# Mutating a minibinder against an HPt domain protein

Our target is an HPt domain-containing protein from Bdellovibrionales.

Target sequence: MSEFKHVDKSAMLHLLEHAGDAGKDLIKSLLQLYESNTPGILSKMKEDIDSSSMGDLCQQAHSLKSSSMSLGAFKMAEVSASIENVLMKKQNREIEFFQEKLNELNQLFPITIEELEQVAKNMV

Starting binder: GRERERERRRRRRRVRVLRRGLEINAEFLGVIAKALKKLEKRYEEALKDGNEEDAEKAFKAYERLMDIFFSFMEQFDDAIKELKRLLEQ

Here is the predicted structure of the unmutated complex.
Amino acid sequence: MSEFKHVDKSAMLHLLEHAGDAGKDLIKSLLQLYESNTPGILSKMKEDIDSSSMGDLCQQAHSLKSSSMSLGAFKMAEVSASIENVLMKKQNREIEFFQEKLNELNQLFPITIEELEQVAKNMV
Amino acid sequence: GRERERERRRRRRRVRVLRRGLEINAEFLGVIAKALKKLEKRYEEALKDGNEEDAEKAFKAYERLMDIFFSFMEQFDDAIKELKRLLEQ
């Protein structure tokens, strides 16, 4: 089996191996929710950065980290966590830091979705 | 004054963001809860049939999903606490 660079396939594998049809339905539903919700979260994060609404940005990063982790999307989770950690620890960062992290998330998202779909497709 | 009005607008926006996050979180919880119910039924049926292997598979899947469910519940609880704090100001 090929190794995915943005998704830990063991998260889905564990659910599918032990849950049968329930696991397959769950993964399809979780992937659908992730795919449908994430563009809005990313768009809102841009608005938050542009308006310096850092409390809202922190909440969006927290939400994205959580949903990414549920599917094994560890790269998305790592970048989201870096945003959240800086804001929770009240570290001073230039606005450019957050812009770069958001750009990274926007680049990762389509690749992550493709990998998630491949992992799900390769399961029974 | 003007500063108090800006503070109220920021709070209303914060409340809106938190509520949207709760809605998303609830969608994930709902999907997971449905799968948990399905696995519980499979476990019970396997026990009635004496199929120990199927019962063990269903139980392990249930445990994994409960961990994920609790992770979303913790996030939900955190968001509710912040929402309560904002609404009580």

All the structures and effects we discuss are model predictions, and none has been checked in the laboratory.

## I32F and K38Y

We begin in the binder's first helix, with I32F and K38Y. I32 grazes target L26 and L30, while K38 lies against target A22 and forms a salt bridge with D25.

The modelled interface deteriorates sharply. No reliable binding geometry emerges, so we can only infer that losing the charge pair, adding bulky rings, or both may be responsible. The starting binder remains our working design.

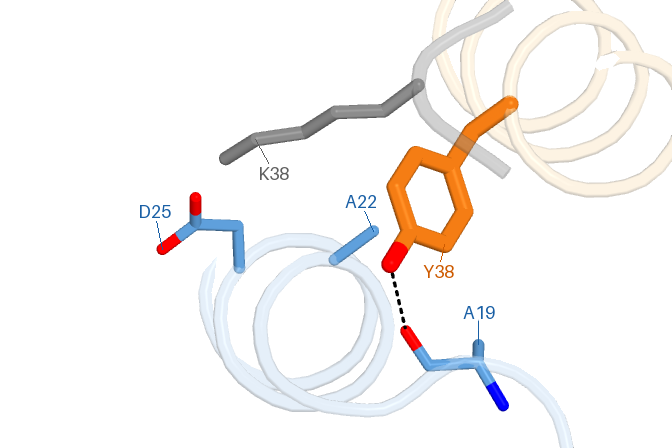
K38Y near target A19, A22 and D25, with the old side chain in gray, the new one in orange and target residues in blue. Here and below, any dashes link polar atoms that lie close in one sampled model; only those that persist from model to model count as bonds in the text.

## R14N and R64L

Next come R14N and R64L. Binder R14 pairs with target D56, and R64, on the second helix, rests against target H14.

Predicted affinity decreases, and we drop both. The binder's placement is uncertain, though a neutral asparagine cannot reproduce the salt bridge, which may contribute.

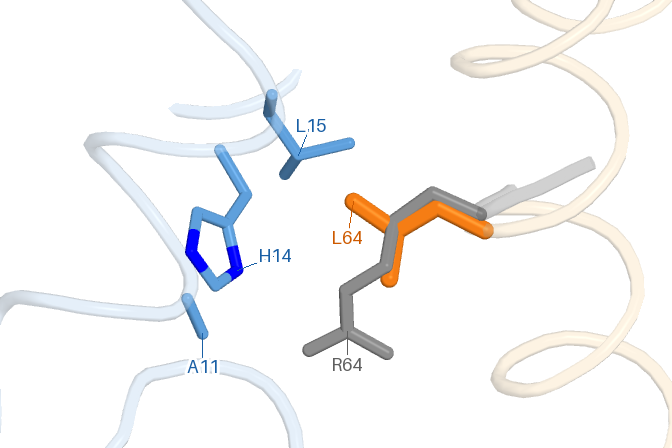
R64L beside target A11, H14 and L15.

## L18Y and A61G

Now consider L18Y with A61G. Binder L18 touches target Q59, and A61 sits against target H18 and A19.

This pair is predicted to diminish binding. Without a dependable structure, we can only guess: tyrosine may fit poorly, while glycine removes a methyl group and tends to loosen helices.

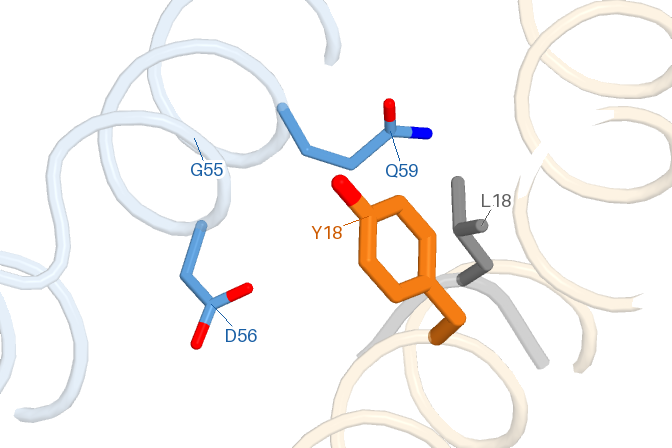
L18Y with target G55, D56 and Q59.

## I24Y and A61R

I24Y and A61R both enlarge a side chain. Binder I24 contacts target N37 and I41, and A61 adjoins target H18 and A19.

The combination is predicted to be highly damaging. The model cannot settle on a placement, and crowding at either site is plausible. We stay with the starting binder.

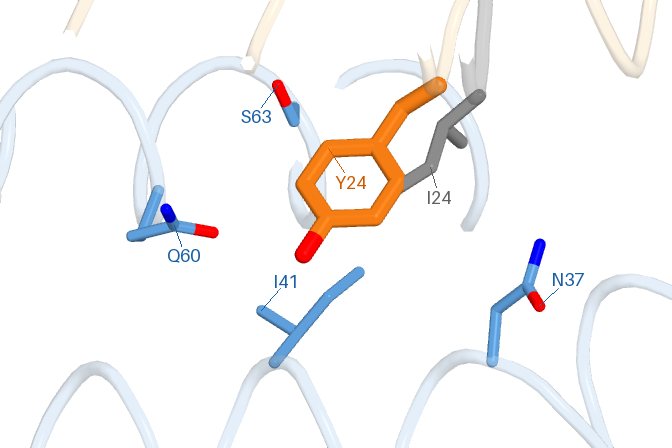
I24Y among target N37, I41, Q60 and S63.

## S71V and Q75D

On the second helix, we try S71V and Q75D. Binder S71 has no lasting target contact, whereas Q75 touches target H62 and hydrogen-bonds to S66.

The modelled interface improves, and both mutations enter the working design. D75 hydrogen-bonds to target H62 as well as S66, so a short carboxylate seems to suit these donors. V71 still makes no persistent contact, but could help by favoring the local packing; we cannot separate the two.

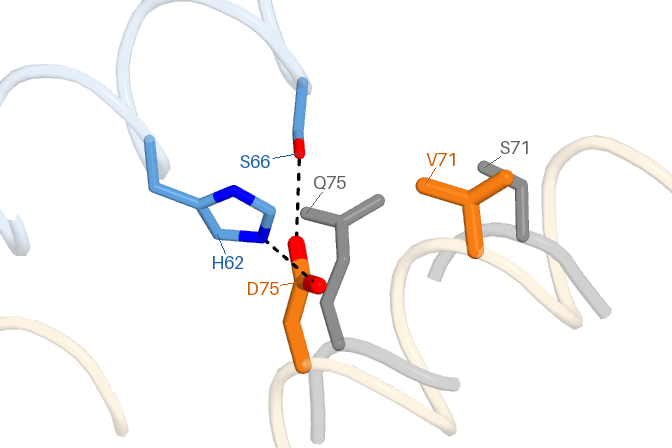
Q75D and S71V, shown with target H62 and S66.

## V17E and D75G

What about V17E with D75G? Binder V17 leans on target D56, and D75 bonds to target H62 and S66.

Predicted affinity falls, so neither stays. E17 forms a salt bridge with target K44 but approaches the like charges of D48 and D56. G75 bonds to target H62 only through backbone. Repulsion and the missing carboxylate probably outweigh several contacts gained elsewhere.

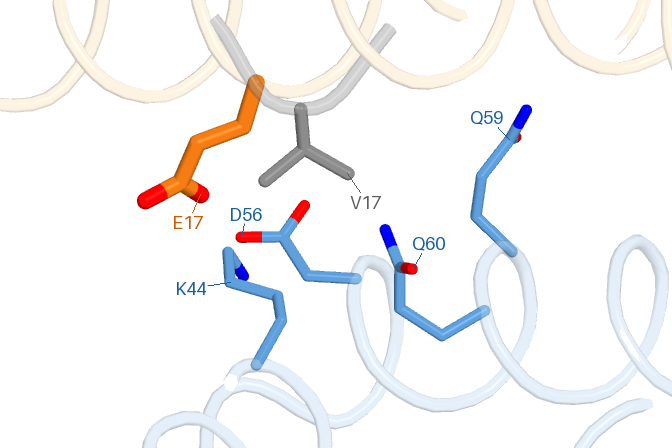
V17E near target K44, D56, Q59 and Q60.

## V17R and E27Q

Here we combine V17R with E27Q. Binder V17 again starts against target D56, while E27 touches target L33 and hydrogen-bonds to N37.

These mutations are predicted to boost binding, and we carry both forward. R17 runs alongside target K44 and forms salt bridges with E47 and D48. Q27 preserves the glutamate's contacts without its charge. Complementing the acidic patch is a likely explanation, although Q27 may share the credit.

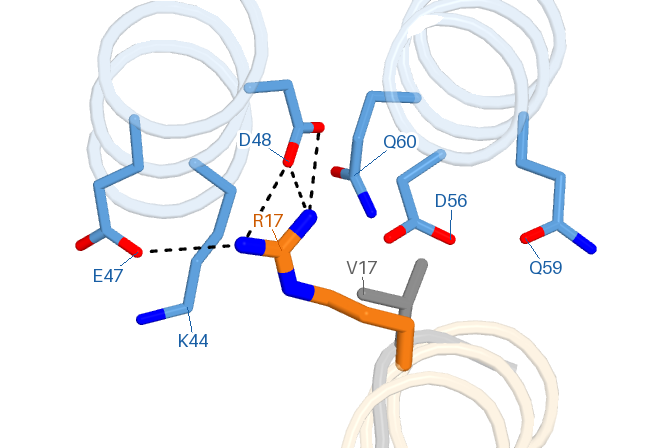
V17R with target K44, E47, D48 and D56.

## K57E and A61I

We turn to K57E and A61I. Both original binder residues touch target H18, and A61 also meets A19.

The pair is predicted to be tolerated, with essentially no change, and the working design stands. E57 adds a hydrogen bond to target H18, I61 retains alanine's partners, and binder R42 bonds to the H18 backbone. However, binder L39 and R64 lose contacts, so gains and losses may cancel.

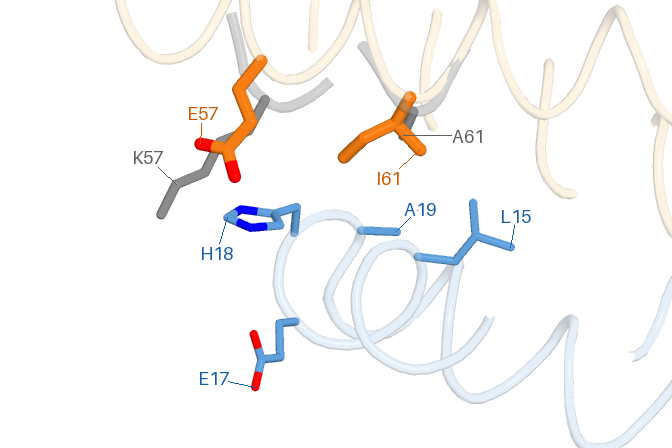
A61I and K57E beside target L15, E17, H18 and A19.

## V31I and K60S

Take V31I together with K60S. Binder V31 nestles among target S29, L30 and L33, and K60 lies against target H18.

Predicted affinity decreases steeply. I31 touches target L26 in place of L30, S60 bonds to target H14, and binder A61 loses target H18. The extra carbon may disturb a snug fit, or the shorter serine may leave the H18 loop unsupported.

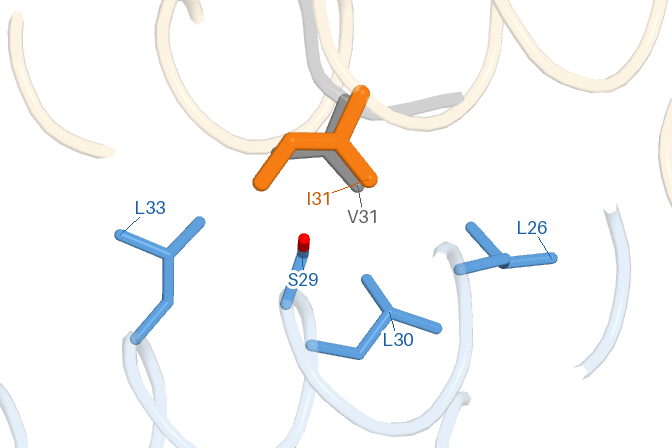
V31I among target L26, S29, L30 and L33.

## R42F and L65F

R42F and L65F each introduce an aromatic ring. Binder R42 contacts target A19, and L65 contacts target L26.

The modelled interface deteriorates, and we discard both. F42 finds no stable partner, while F65 meets target L15 instead of L26. Apparently, added hydrophobic surface does little good when it misses the existing partners.

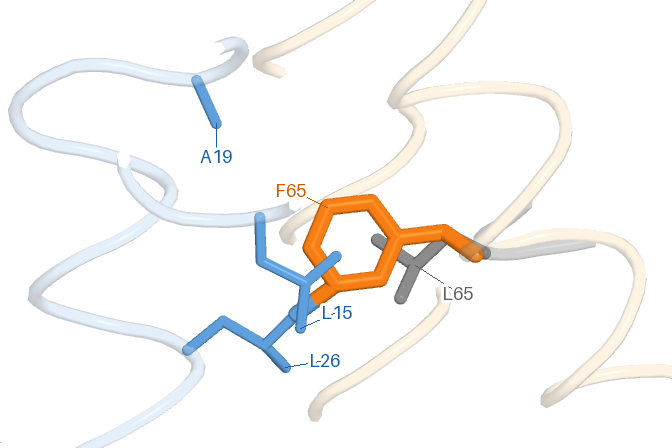
L65F near target L15, A19 and L26.

## R17V and V31L

R17V restores an original residue, and V31L accompanies it. Binder R17 touches target K44 and pairs with E47 and D48; V31 meets target S29, L30 and L33.

This design is predicted to diminish binding severely. V17 returns to target D56 and Q59, surrendering the salt bridges. L31 keeps valine's partners, so the contacts reveal no fault there, although both enlargements of position 31 have come with large losses.

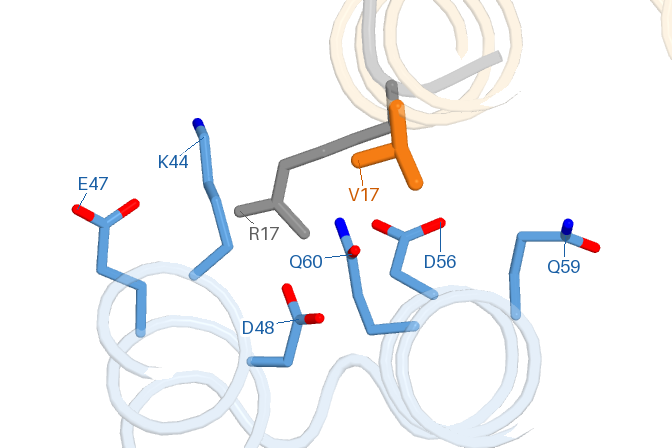
R17V with target K44, E47, D48, D56 and Q59.

## R17T and L65I

Now we try R17T with L65I. Binder R17 bridges to target E47 and D48, and L65 rests on target L26.

The combination is predicted to be advantageous and becomes the working design. T17 hydrogen-bonds to target K44 and D56, with a backbone-mediated bond to Q59, while I65 keeps target L26. Binder R20 and R42 gain bonds to the backbones of target G40 and H18, though binder V31 and A61 each shed a partner. The new polar network may more than replace the salt bridges, but threonine's share is not isolated.

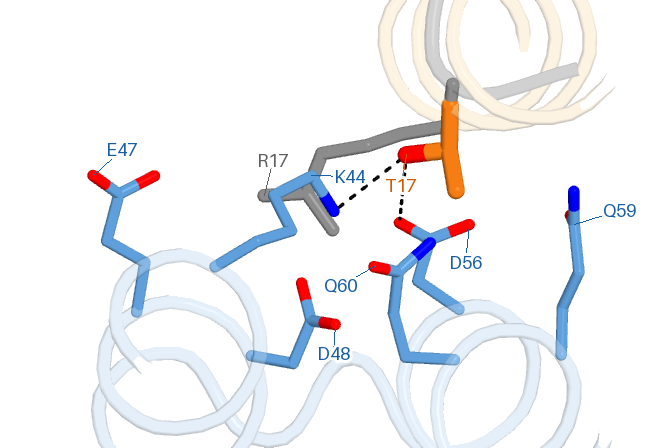
R17T beside target K44, E47, D48, D56 and Q59.

## A35L and I65Y

A35L and I65Y alter opposite helices of the binder, where both existing residues touch target L26.

We see a large drop in predicted affinity. L35 reaches target L15 as well as L26, while Y65 leaves L26 for L15 and bonds to the target S70 backbone. The salt bridge between binder K38 and target D25 disappears, and contacts shift as far away as binder T17. Added bulk probably changes how the helices sit.

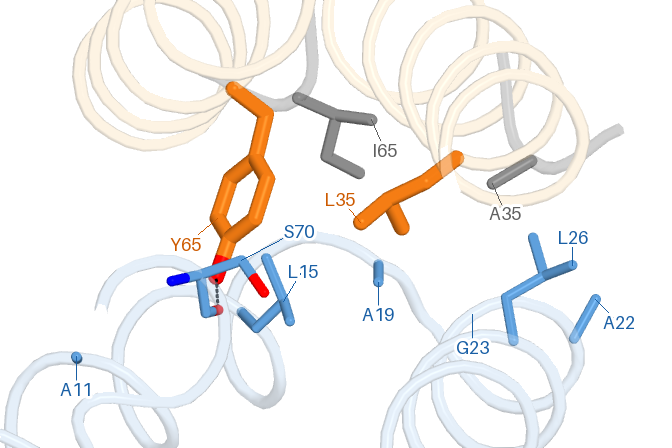
I65Y and A35L around target L15, A19, L26 and S70.

## R42K and F72L

Consider the conservative-looking R42K and F72L. Binder R42 bonds to the target H18 backbone, and F72 covers target S66, S67 and S70.

The modelled interface deteriorates greatly. K42 merely skims target A19 through A22, L72 just brushes target S66, and binder T17 loses target K44. Matching charge or hydrophobicity seems insufficient: lysine lacks arginine's hydrogen-bonding geometry, and leucine lacks the broad ring.

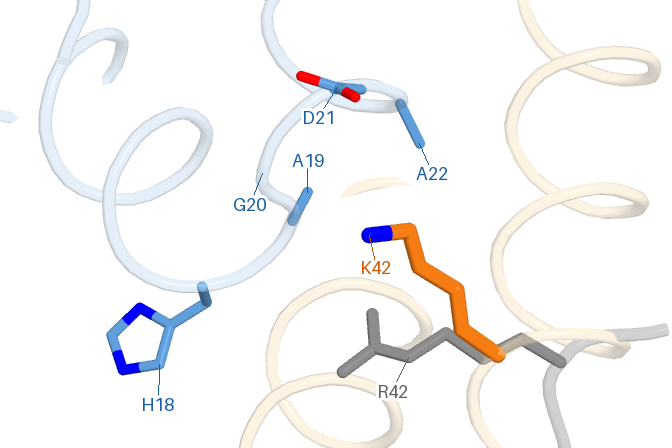
R42K near target H18, A19, G20, D21 and A22.

## T17Y and R20D

Next are T17Y and R20D. Binder T17 bonds to target K44, D56 and Q59, and R20 to the target G40 backbone.

The pair is predicted to be damaging, so the working design holds. Y17 still touches target K44 and D56 but bonds to D48 instead, while D20 forms a salt bridge with target K44. These gains apparently do not repay the loss of the earlier hydrogen bonds.

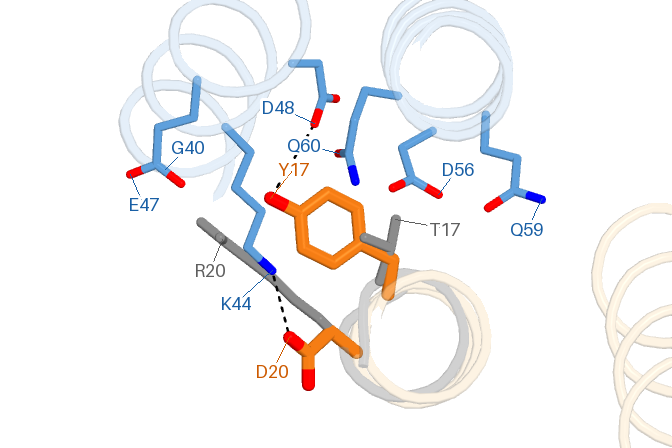
T17Y and R20D with target G40, K44, D48 and D56.

## R13S and A61H

Here the mutations are R13S and A61H. Binder R13 bonds to target S53 and touches D56, while A61 contacts target A19.

Predicted affinity decreases markedly. S13 bonds to target D56, and H61 engages the backbone of target H14, L15 and E17. Yet binder T17 and R20 lose their bonds to target Q59 and G40. Histidine may push the binder out of position, or the shortened residue 13 may release it.

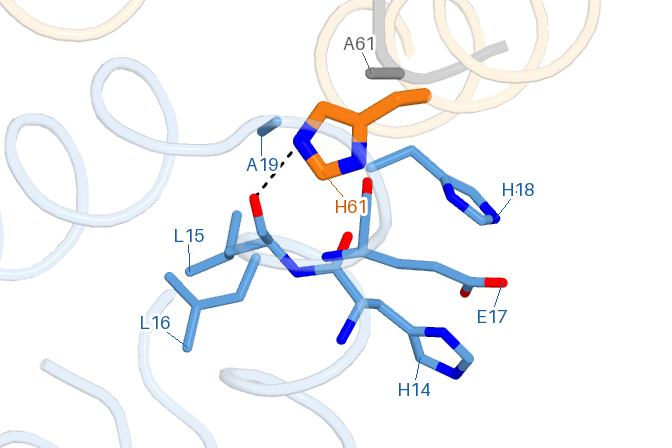
A61H against target H14, L15, L16, E17, H18 and A19.

## What the predictions favor

The best design carries V17T, E27Q, L65I, S71V and Q75D. Its modelled interface is confident and greatly improved over the start.

Final binder: GRERERERRRRRRRVRTLRRGLEINAQFLGVIAKALKKLEKRYEEALKDGNEEDAEKAFKAYERIMDIFFVFMEDFDDAIKELKRLLEQ

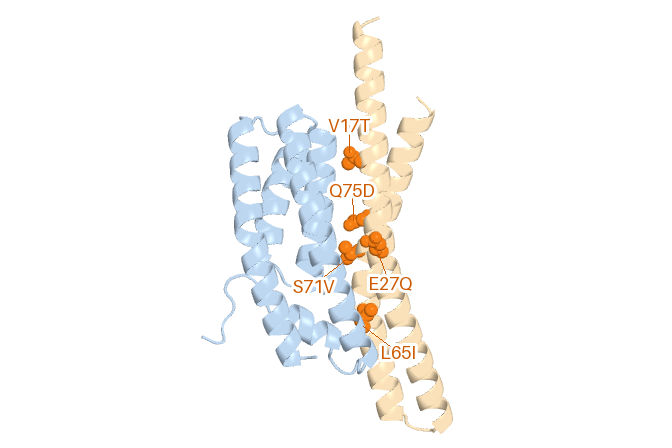
The final complex, with the target in pale blue, the binder in pale orange and side chains that differ from the start as orange spheres.

Because the mutations come in pairs, the lessons for single positions remain inferences. At the center, the predictions favor closely fitted hydrophobic side chains. Binder F28, V31, I32, A35 and I65 cover target L26, L30 and L33, with I24 against target I41 and the ring of F72 across target S66, S67 and S70.

Around this core, they favor well-placed polar groups. Binder position 17 suits threonine, bonding to target K44 and D56, or arginine, reaching E47 and D48. Binder R13 and R14 flank target D56, Q27 bonds to target N37, K38 pairs with target D25, and D75 engages target H62 and S66. Binder R20, R42 and R64 offer hydrogen bonds to the target's backbone.

The predictions argue against negative charge at binder position 17, extra bulk at 24, 31 or 35, rings at 65, and trimming R42 or F72. Position 61 accepts alanine or isoleucine, while designs with glycine, arginine or histidine there fare worse. Above all, they favor new contacts that leave the rest of the interface in place.